# A nanobody against a Blepharisma glutaredoxin domain

The target is a glutaredoxin domain-containing protein from Blepharisma stoltei, possibly just one domain of it.

Target sequence: MGAYCCSSQEPTRDDFSIENEVKDSNVVVFSKPGCTDSLRAKTLLYSIDALPKVIEVNKRTYYLKEKLKLETKQESFPYVFIAGKFIGGYEELQNQINKGTIQKMLKDENNKQTQ

The binder is a 120-residue nanobody, numbered sequentially along its chain.

Starting sequence: EVQLAESGGGLVEPGGSLRLSCAASGRNLGNVNFGWGRQAPGKQRELVATIAGNGIELYVDSVKGRFTISRDNAKNTVYLQMNSLKPEDTAVYYCNANDFRRLGSIEESWGQGTQVTVSS

This is the structural model for those sequences.
């Protein structure tokens, strides 16, 4: 009877793992539809020939946002992972690209895969 | 330091087409990512299409297949061809420039905007 008043539980699914989603691709972007910074991040990655695996997060998959927030401590989209490491959002990605860090991480990962 | 001037907006019936132009001026424009954003009444401005310096185009799902972004580097002009227009495309459209290779604060520029109205 009072369930709408006293229960606002959004279940967290322990069977989902960010690690599992990011381990099969060197470049992963968790993106929100209509998010300007998500589009900016994808554009930036394409500009350095780093083709991302894009995971779209919407209202049906809200628990992904909660897991991302918990594991990364970041509130806002996008969530960018390079070689399994969390980089941050658009501003952090741009900064690391300007430093050449992203390019080096991707070059190092490609060398491992060509052995 | 990138300056942007949009043109080509207007009133069009649903299903119609418009072509927006954005004249860009500034130095070293080859390193600039361009885009088109829009702002409908009461909504936040959103990017809908981008074109990178290397020519790669990206679109949001709501315009994919209907809108085409392009750039003419010889004329420093960016275009948005909008086909199959819908009433929900009604907005002020802004040209966008992002020079991702500048150090320090990100240099993002927006134009003054051009109104697109799809009659409903």
């Amino acid at each position: 009877m009072g369930a709408y008043c006293c229960s606002s539980q959004e279940p967290t699914r322990d069977d989902f793992s960010i690690e599992n989603e990011v381990k099969d691709s060197n470049v992963v972007v968790f993106s929100k539809p209509g998010c300007t910074d998500s589009l900016r991040a994808k554009t930036l990655l394409y500009s350095i020939d780093a083709l991302p695996k894009v995971i779209e997060v919407n209202k049906r998959t809200y628990y992904l946002k909660e897991k991302l927030k918990l594991e990364t401590k970041q509130e806002s989209f996008p969530y960018v992972f390079i070689a399994g490491k969390f980089i941050g959002g658009y501003e952090e990605l741009q900064n690391q690209i300007n430093k050449g860090t992203i390019q080096k991480m991707l070059k190092d990962e490609n060398n491992k895969q060509t052995q | 330091e990138v300056q942007l001037a949009e043109s080509g907006g207007g009133l069009v019936e649903p299903g119609g087409s418009l072509r927006l132009s954005c004249a860009a001026s500034g130095r070293n424009l080859g390193n600039v990512n361009f885009g088109w954003g829009r702002q409908a009444p009461g909504k936040q401005r959103e990017l809908v299409a981008t074109i990178a310096g290397n020519g790669i185009e990206l679109y949001v799902d709501s315009v994919k297949g209907r809108f085409t972004i392009s750039r003419d580097n010889a004329k420093n002009t960016v275009y948005l061809q909008m086909n199959s227009l819908k009433p929900e495309d009604t907005a002020v459209y802004y040209c966008n420039a992002n020079d991702f290779r500048r150090l320090g604060s990100i240099e993002e520029s927006w134009g003054q905007g051009t109104q697109v109205t799809v009659s409903s």

The site is mostly helical, with target residues T36 to S47 forming one patch and Y90 to N98 another. All structures and changes in binding described here are predictions, not measurements. Each mutant is made from, and compared with, the incumbent, the best design so far.

## N33→Q + I56→V

What comes of lengthening an amide in CDR1 and trimming a side chain in CDR2?

Prediction: The modelled interface deteriorates sharply. Binder N33 originally rests on target T43, and I56 on target Y46. The mutant has no reliable pose, so either substitution could be responsible.

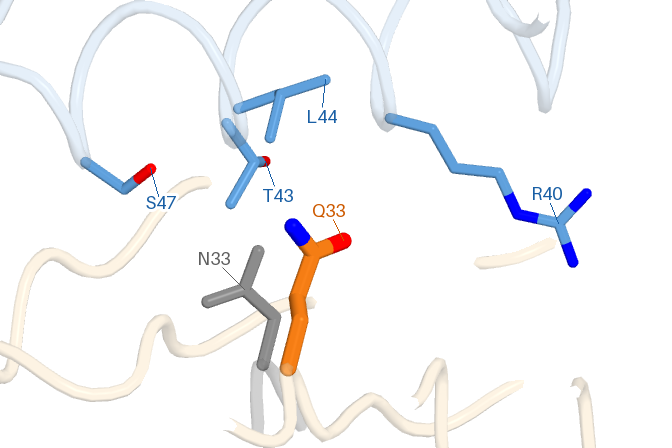
N33→Q near target R40, T43, L44 and S47, with the old side chain gray, the new one orange and the target's residues blue. Only one of the repeated predictions is pictured each time, with dashes for its possible hydrogen bonds; the text follows the consensus of the predictions, so the two can differ.

## A52→V + I106→Y

How does the binder fare with more bulk in CDR2 and CDR3?

Prediction: It is predicted to bind better and becomes the incumbent. Where A52 reaches only target S47, V52 also meets Y46, and Y106 takes over the packing against target Q94. Binder N54 loses its hydrogen bond to the Y46 backbone. Fuller packing may outweigh that loss, though neither substitution can be credited alone.

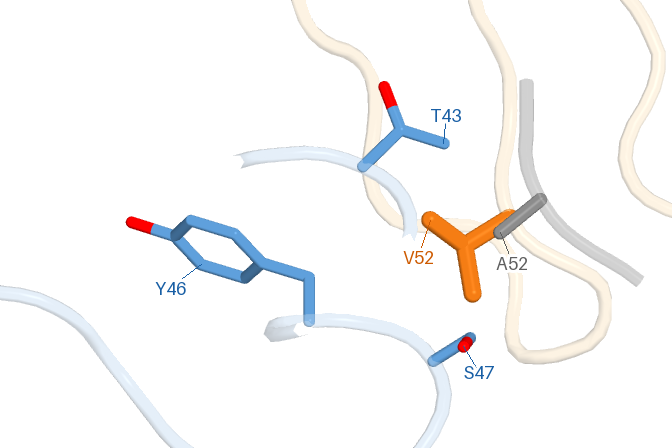
A52→V beside target T43, Y46 and S47.

## L103→D + Y106→T

What if CDR3 takes an acid and a small hydroxyl side chain?

Prediction: The pair is computed to be unfavorable. D103 gives up the leucine's contact with target N98, and T106 trades packing on target Q94 for a hydrogen bond to N98. Binder F100 gains target I48, but the new contacts apparently fail to repay the lost packing.

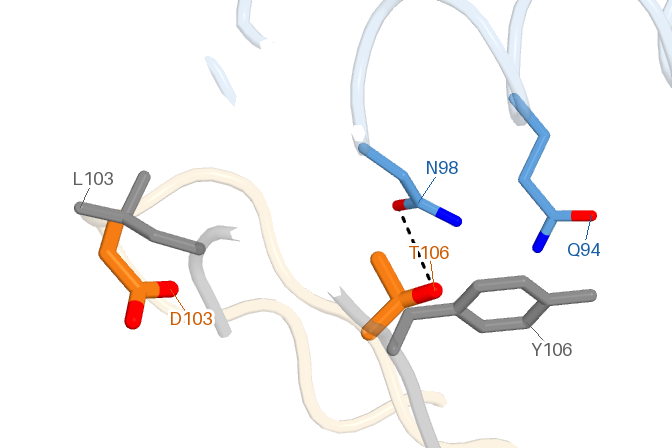
Y106→T + L103→D near target Q94 and N98, with the old binder laid onto the new pose.

## N33→D + V52→Q

How do a charge in CDR1 and an amide in CDR2 affect the complex?

Prediction: They are predicted to destabilize it greatly. The incumbent sets N33 against target T43 and V52 against Y46 and S47, whereas the mutant cannot be placed with confidence. Burying a charge or a longer side chain could be costly, but that is conjecture.

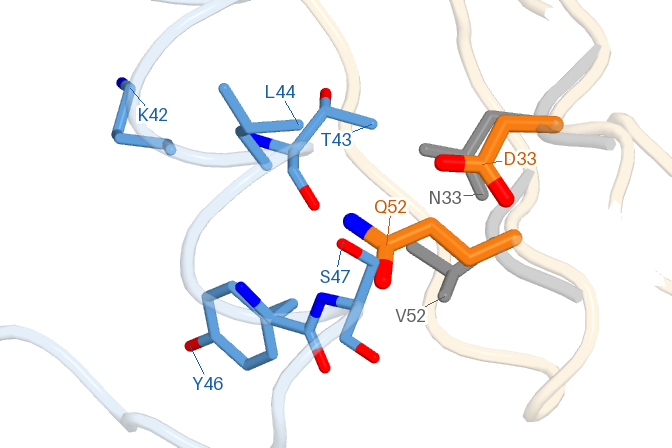
V52→Q + N33→D near target K42, T43, L44, Y46 and S47, with the mutant laid onto the earlier design's pose.

## F100→Y + R102→K

What do two conservative substitutions in CDR3 do?

Prediction: The modelled interface is essentially unchanged, and the incumbent stays. Y100 keeps the ring against target L44 and S47 and adds a hydrogen bond to the S47 backbone. K102 grazes target N98, where R102 has no lasting contact. The new bond may only repay the cost of taking a hydroxyl out of water.

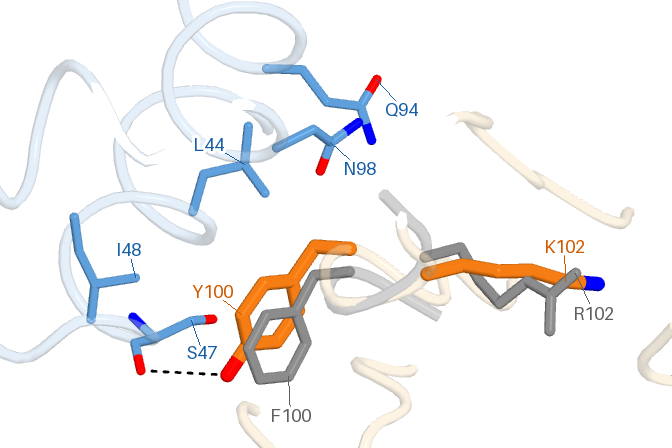
F100→Y + R102→K with target L44, S47, I48, Q94 and N98.

## N98→I + F100→D

What follows when one CDR3 position turns nonpolar and another acidic?

Prediction: The mutant is inferior by the score. Binder N98 hydrogen-bonds to target Y90, which isoleucine's side chain cannot do; I98 only brushes Y90 and L44. D100 bonds to target S47 but abandons the ring's packing on L44 and S47. Either loss could matter.

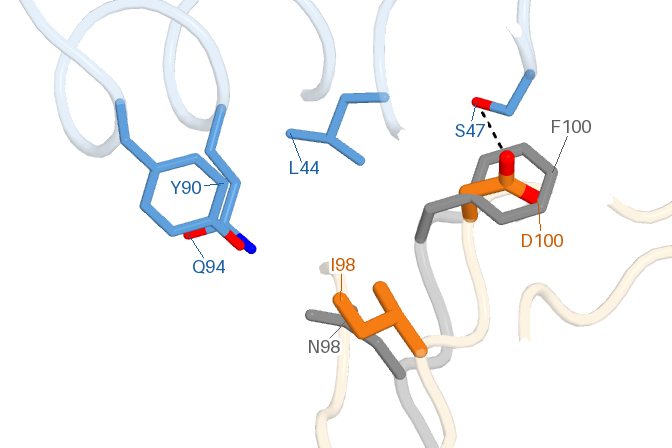
F100→D + N98→I with target L44, S47, Y90 and Q94.

## I56→R + F100→W

How do arginine in CDR2 and a larger ring in CDR3 compare?

Prediction: Computed binding is about level, so neither is kept. R56 lies against target Y46 as isoleucine does, presumably using its hydrocarbon stem. W100 reaches beyond target L44 and S47 to I48 and I97, while binder V52 loses Y46 and S47. Gain and loss may cancel.

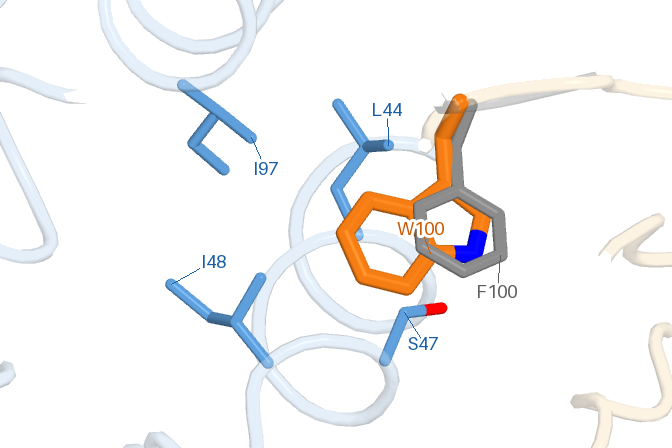
F100→W among target L44, S47, I48 and I97.

## L58→Y + Y106→W

What is the effect of bulkier, aromatic residues in CDR2 and CDR3?

Prediction: The mutant is predicted to bind far worse. In the incumbent, L58 nestles against target K42, T43 and Y46, and Y106 against Q94. No convincing pose emerges with the new rings, and either might crowd the interface.

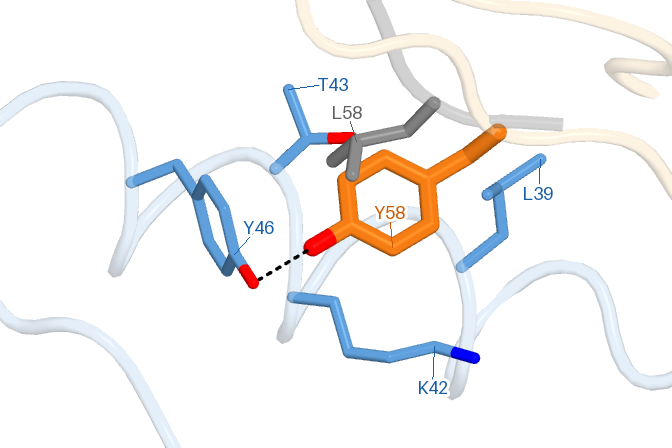
L58→Y beside target L39, K42, T43 and Y46.

## L58→Y + S105→V

What happens when that tyrosine comes with a valine in CDR3?

Prediction: The modelled interface deteriorates severely. The pose is again uncertain. Binder S105 only skims target N98 in the incumbent, so suspicion falls on the shared substitution: a rigid ring may not fit where L58 sits.

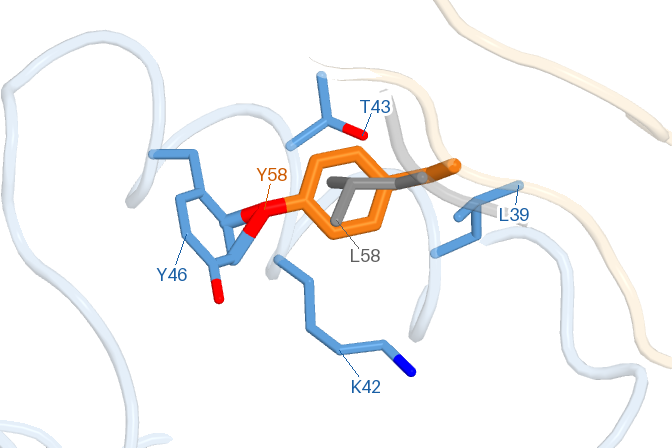
L58→Y with target L39, K42, T43 and Y46.

## N31→G + G53→H

What results from removing a side chain in CDR1 and adding one in CDR2?

Prediction: The mutant is superior by the score and becomes the new incumbent. G53 has no stable target contact, whereas H53 packs against target S47 and hydrogen-bonds to its backbone. Framework V60 also gains target G34. Position 31 makes no steady contact either way, so histidine is the likelier contributor, although glycine could act through loop shape.

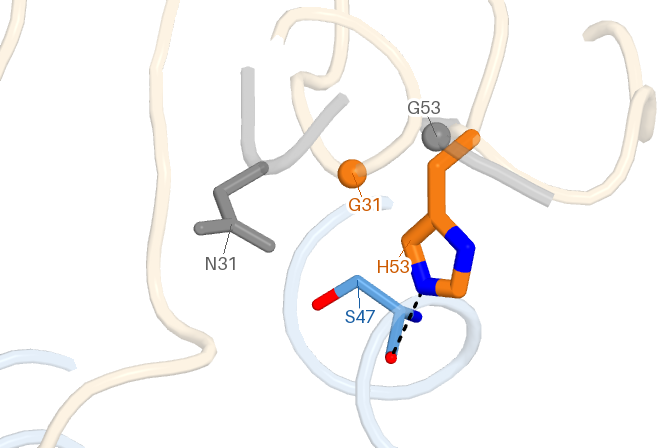
G53→H + N31→G with target S47.

## L58→M + F100→G

How does the binder respond to methionine in CDR2 and glycine in CDR3?

Prediction: The combination is computed to be unfavorable. M58 retains target K42, T43 and Y46 but loses the leucine's contact with L39. G100 has no ring to cover target L44 and makes only glancing contacts there and nearby. Both substitutions thin the nonpolar packing, a plausible cause.

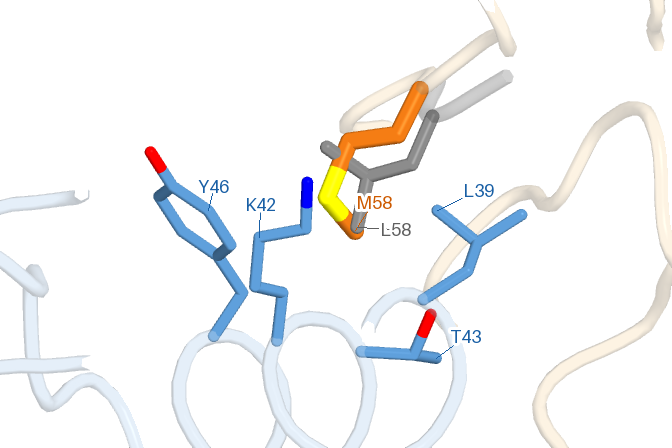
L58→M against target L39, K42, T43 and Y46.

## L58→G + F100→Y

And with glycine in CDR2 and tyrosine in CDR3?

Prediction: The complex is predicted to be strongly destabilized. G58 scarcely reaches target L39 and loses K42, T43 and Y46, while framework L47 stops packing against target T36. Y100 holds target L44 and adds S47. Since Y100 appears in an earlier neutral mutant, the missing leucine probably does the damage.

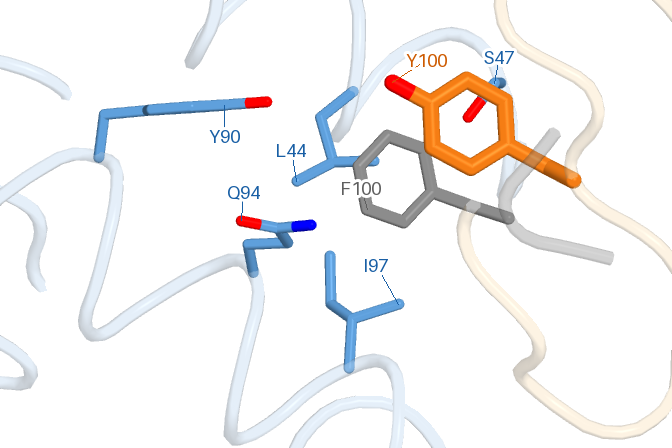
F100→Y near target L44, S47, Y90, Q94 and I97.

## I56→M + L58→T

What do methionine and threonine do close together in CDR2?

Prediction: The mutant is far inferior by the score. M56 keeps target Y46 and adds L51, but T58 holds only L39 and Y46, releasing K42 and T43. In the framework, L47 gains target R40 and V60 loses target G34. Threonine seems too short and polar to replace leucine.

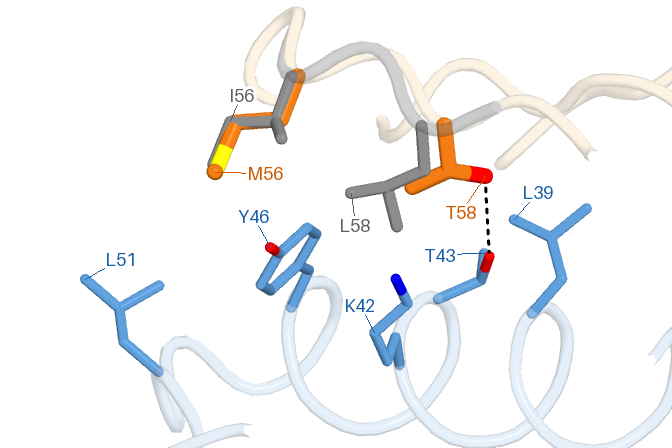
L58→T + I56→M with target L39, K42, T43, Y46 and L51.

## N54→I + G104→R

How do isoleucine in CDR2 and arginine in CDR3 fare?

Prediction: The modelled interface deteriorates. Binder N54 lightly touches target Y46 and D49, and I54 just Y46. G104 hydrogen-bonds through its backbone to target N98, while R104 keeps no persistent contact. Glycine may permit a backbone shape that arginine disfavors.

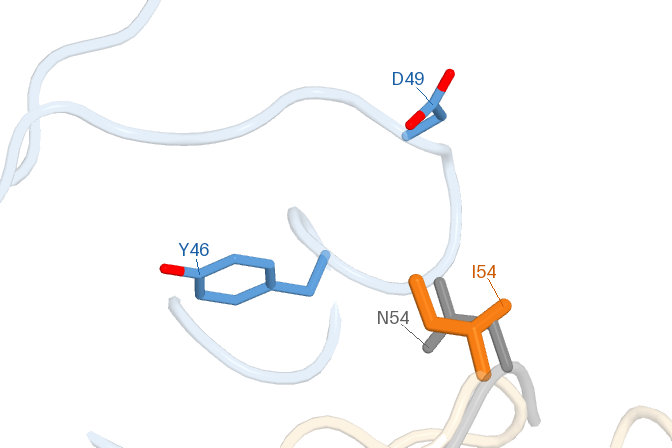
N54→I near target Y46 and D49.

## V52→L + Y59→R

What if a valine grows by one carbon and a tyrosine becomes arginine, both in CDR2?

Prediction: Much weaker binding is expected. V52 fits against target Y46 and S47, and Y59 is in marginal contact with target L39; the mutant has no dependable pose. Together with the Q52 result, this suggests limited room at 52, though neither substitution is tested alone.

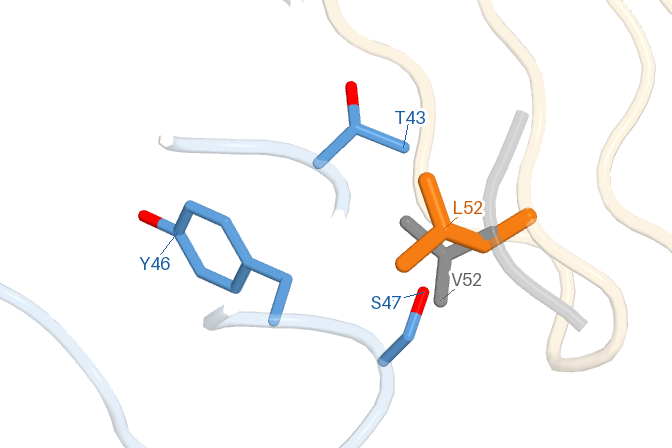
V52→L beside target T43, Y46 and S47.

## T50→N + N54→L

What comes of moving an amide within CDR2 and adding a leucine?

Prediction: The pair is computed to be highly unfavorable. Binder T50 both packs against target L39 and T43 and hydrogen-bonds to T43, whereas N54 is peripheral. Asparagine may be unable to fill that double role, but without a trustworthy pose the cause stays open.

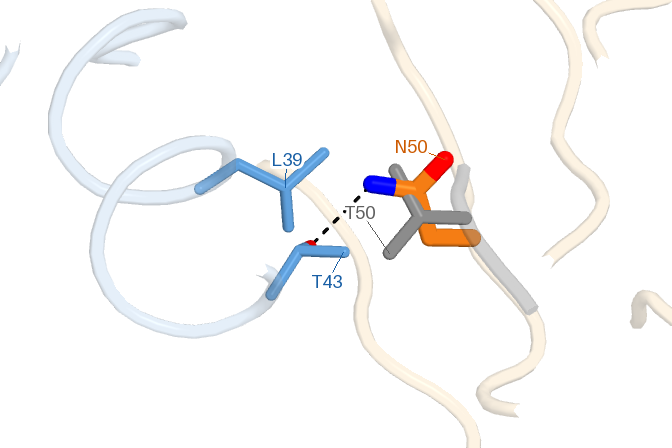
T50→N near target L39 and T43.

## L58→T + L103→F

How does threonine in CDR2 combine with phenylalanine in CDR3?

Prediction: This mutant is predicted to bind much worse. T58 retains only target Y46, and binder V60 again loses target G34. F103 settles against target N98, replacing the leucine's faint contacts from I97 to G100, which apparently cannot offset the losses.

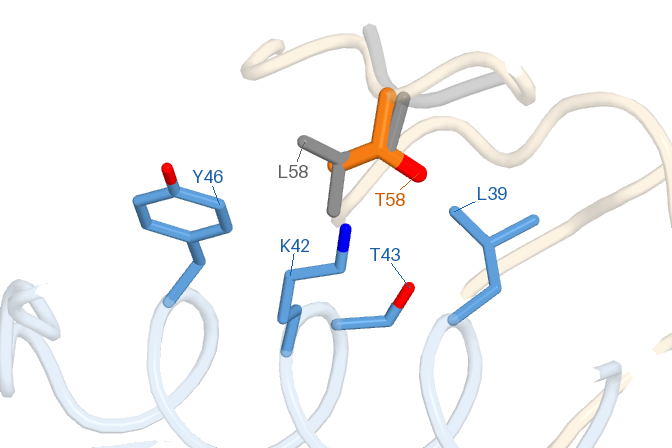
L58→T with target L39, K42, T43 and Y46.

## L58→Y + L103→H

What is the effect of tyrosine in CDR2 with histidine in CDR3?

Prediction: The modelled interface deteriorates steeply. No credible pose replaces the incumbent's, in which L58 spans target L39, K42, T43 and Y46 and L103 is loosely engaged. The same result with different partners implicates Y58.

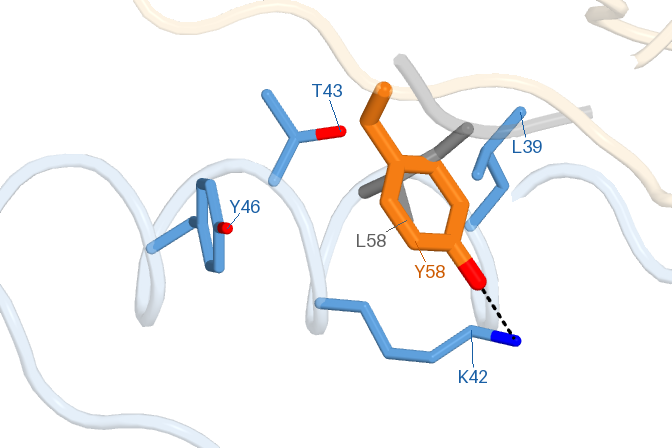
L58→Y near target L39, K42, T43 and Y46.

## L58→H + L103→P

How do histidine and proline behave at these same positions?

Prediction: They are predicted to destabilize the complex greatly. H58 meets target L39 and Y46 but not K42 or T43, and P103 rests on target G100. A flat, polar ring seems a poor match for leucine's place, though proline may also distort CDR3.

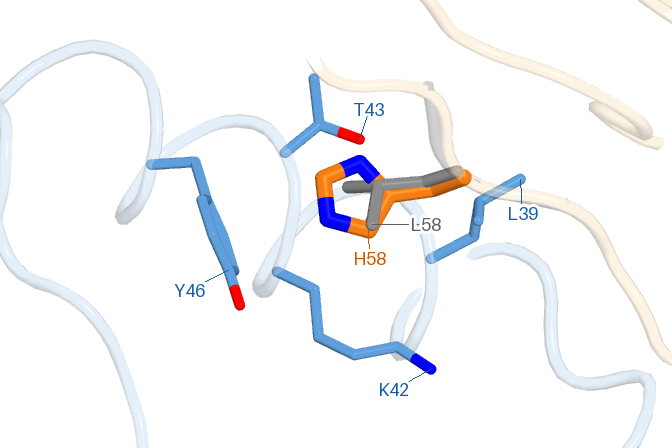
L58→H beside target L39, K42, T43 and Y46.

## What this target wants from a binder

The best design carries N31→G + A52→V + G53→H + I106→Y. It is predicted to bind better than the start, with moderate confidence in the modelled interface.

Final sequence: EVQLAESGGGLVEPGGSLRLSCAASGRNLGGVNFGWGRQAPGKQRELVATIVHNGIELYVDSVKGRFTISRDNAKNTVYLQMNSLKPEDTAVYYCNANDFRRLGSYEESWGQGTQVTVSS

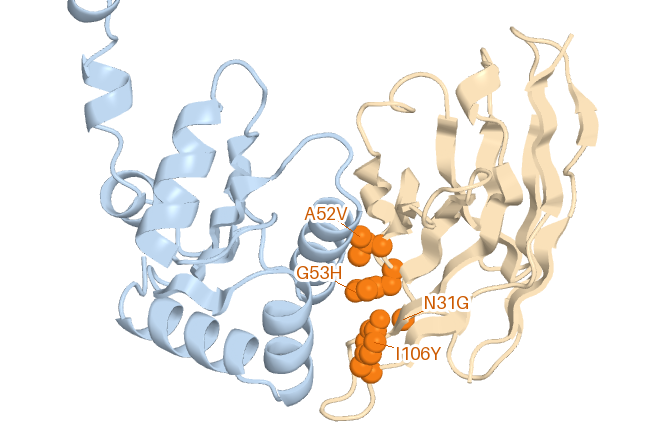
The whole final complex, with the target pale blue, the binder pale orange and the side chains that differ from the start as orange spheres.

The predictions favor close packing along the target's L39 to S47 helix, mainly by CDR2. The clearest preference is for leucine at binder 58, spanning target L39, K42, T43 and Y46. Every mutant replacing it fares worse, the methionine one least so. Nearby, they favor threonine at binder 50 for target T43, compact valine at 52 for Y46 and S47, and histidine at 53 for the S47 backbone. Binder 56 covers Y46 with isoleucine and appears to tolerate arginine.

In CDR3, the predictions favor an aromatic ring at 100 over target L44, glycine at 104 for backbone bonds to target N98, and tyrosine at 106 against target Q94. The best design also retains binder N33 on target T43, framework L47 on target T36, and a salt bridge from binder E108 to target R40; the last two positions are untested.

The predictions discourage rings or small residues at binder 58, longer side chains at 52, replacing N33 or T50, and giving up packing for a lone hydrogen bond. Because all substitutions come in pairs, each of these preferences remains an inference.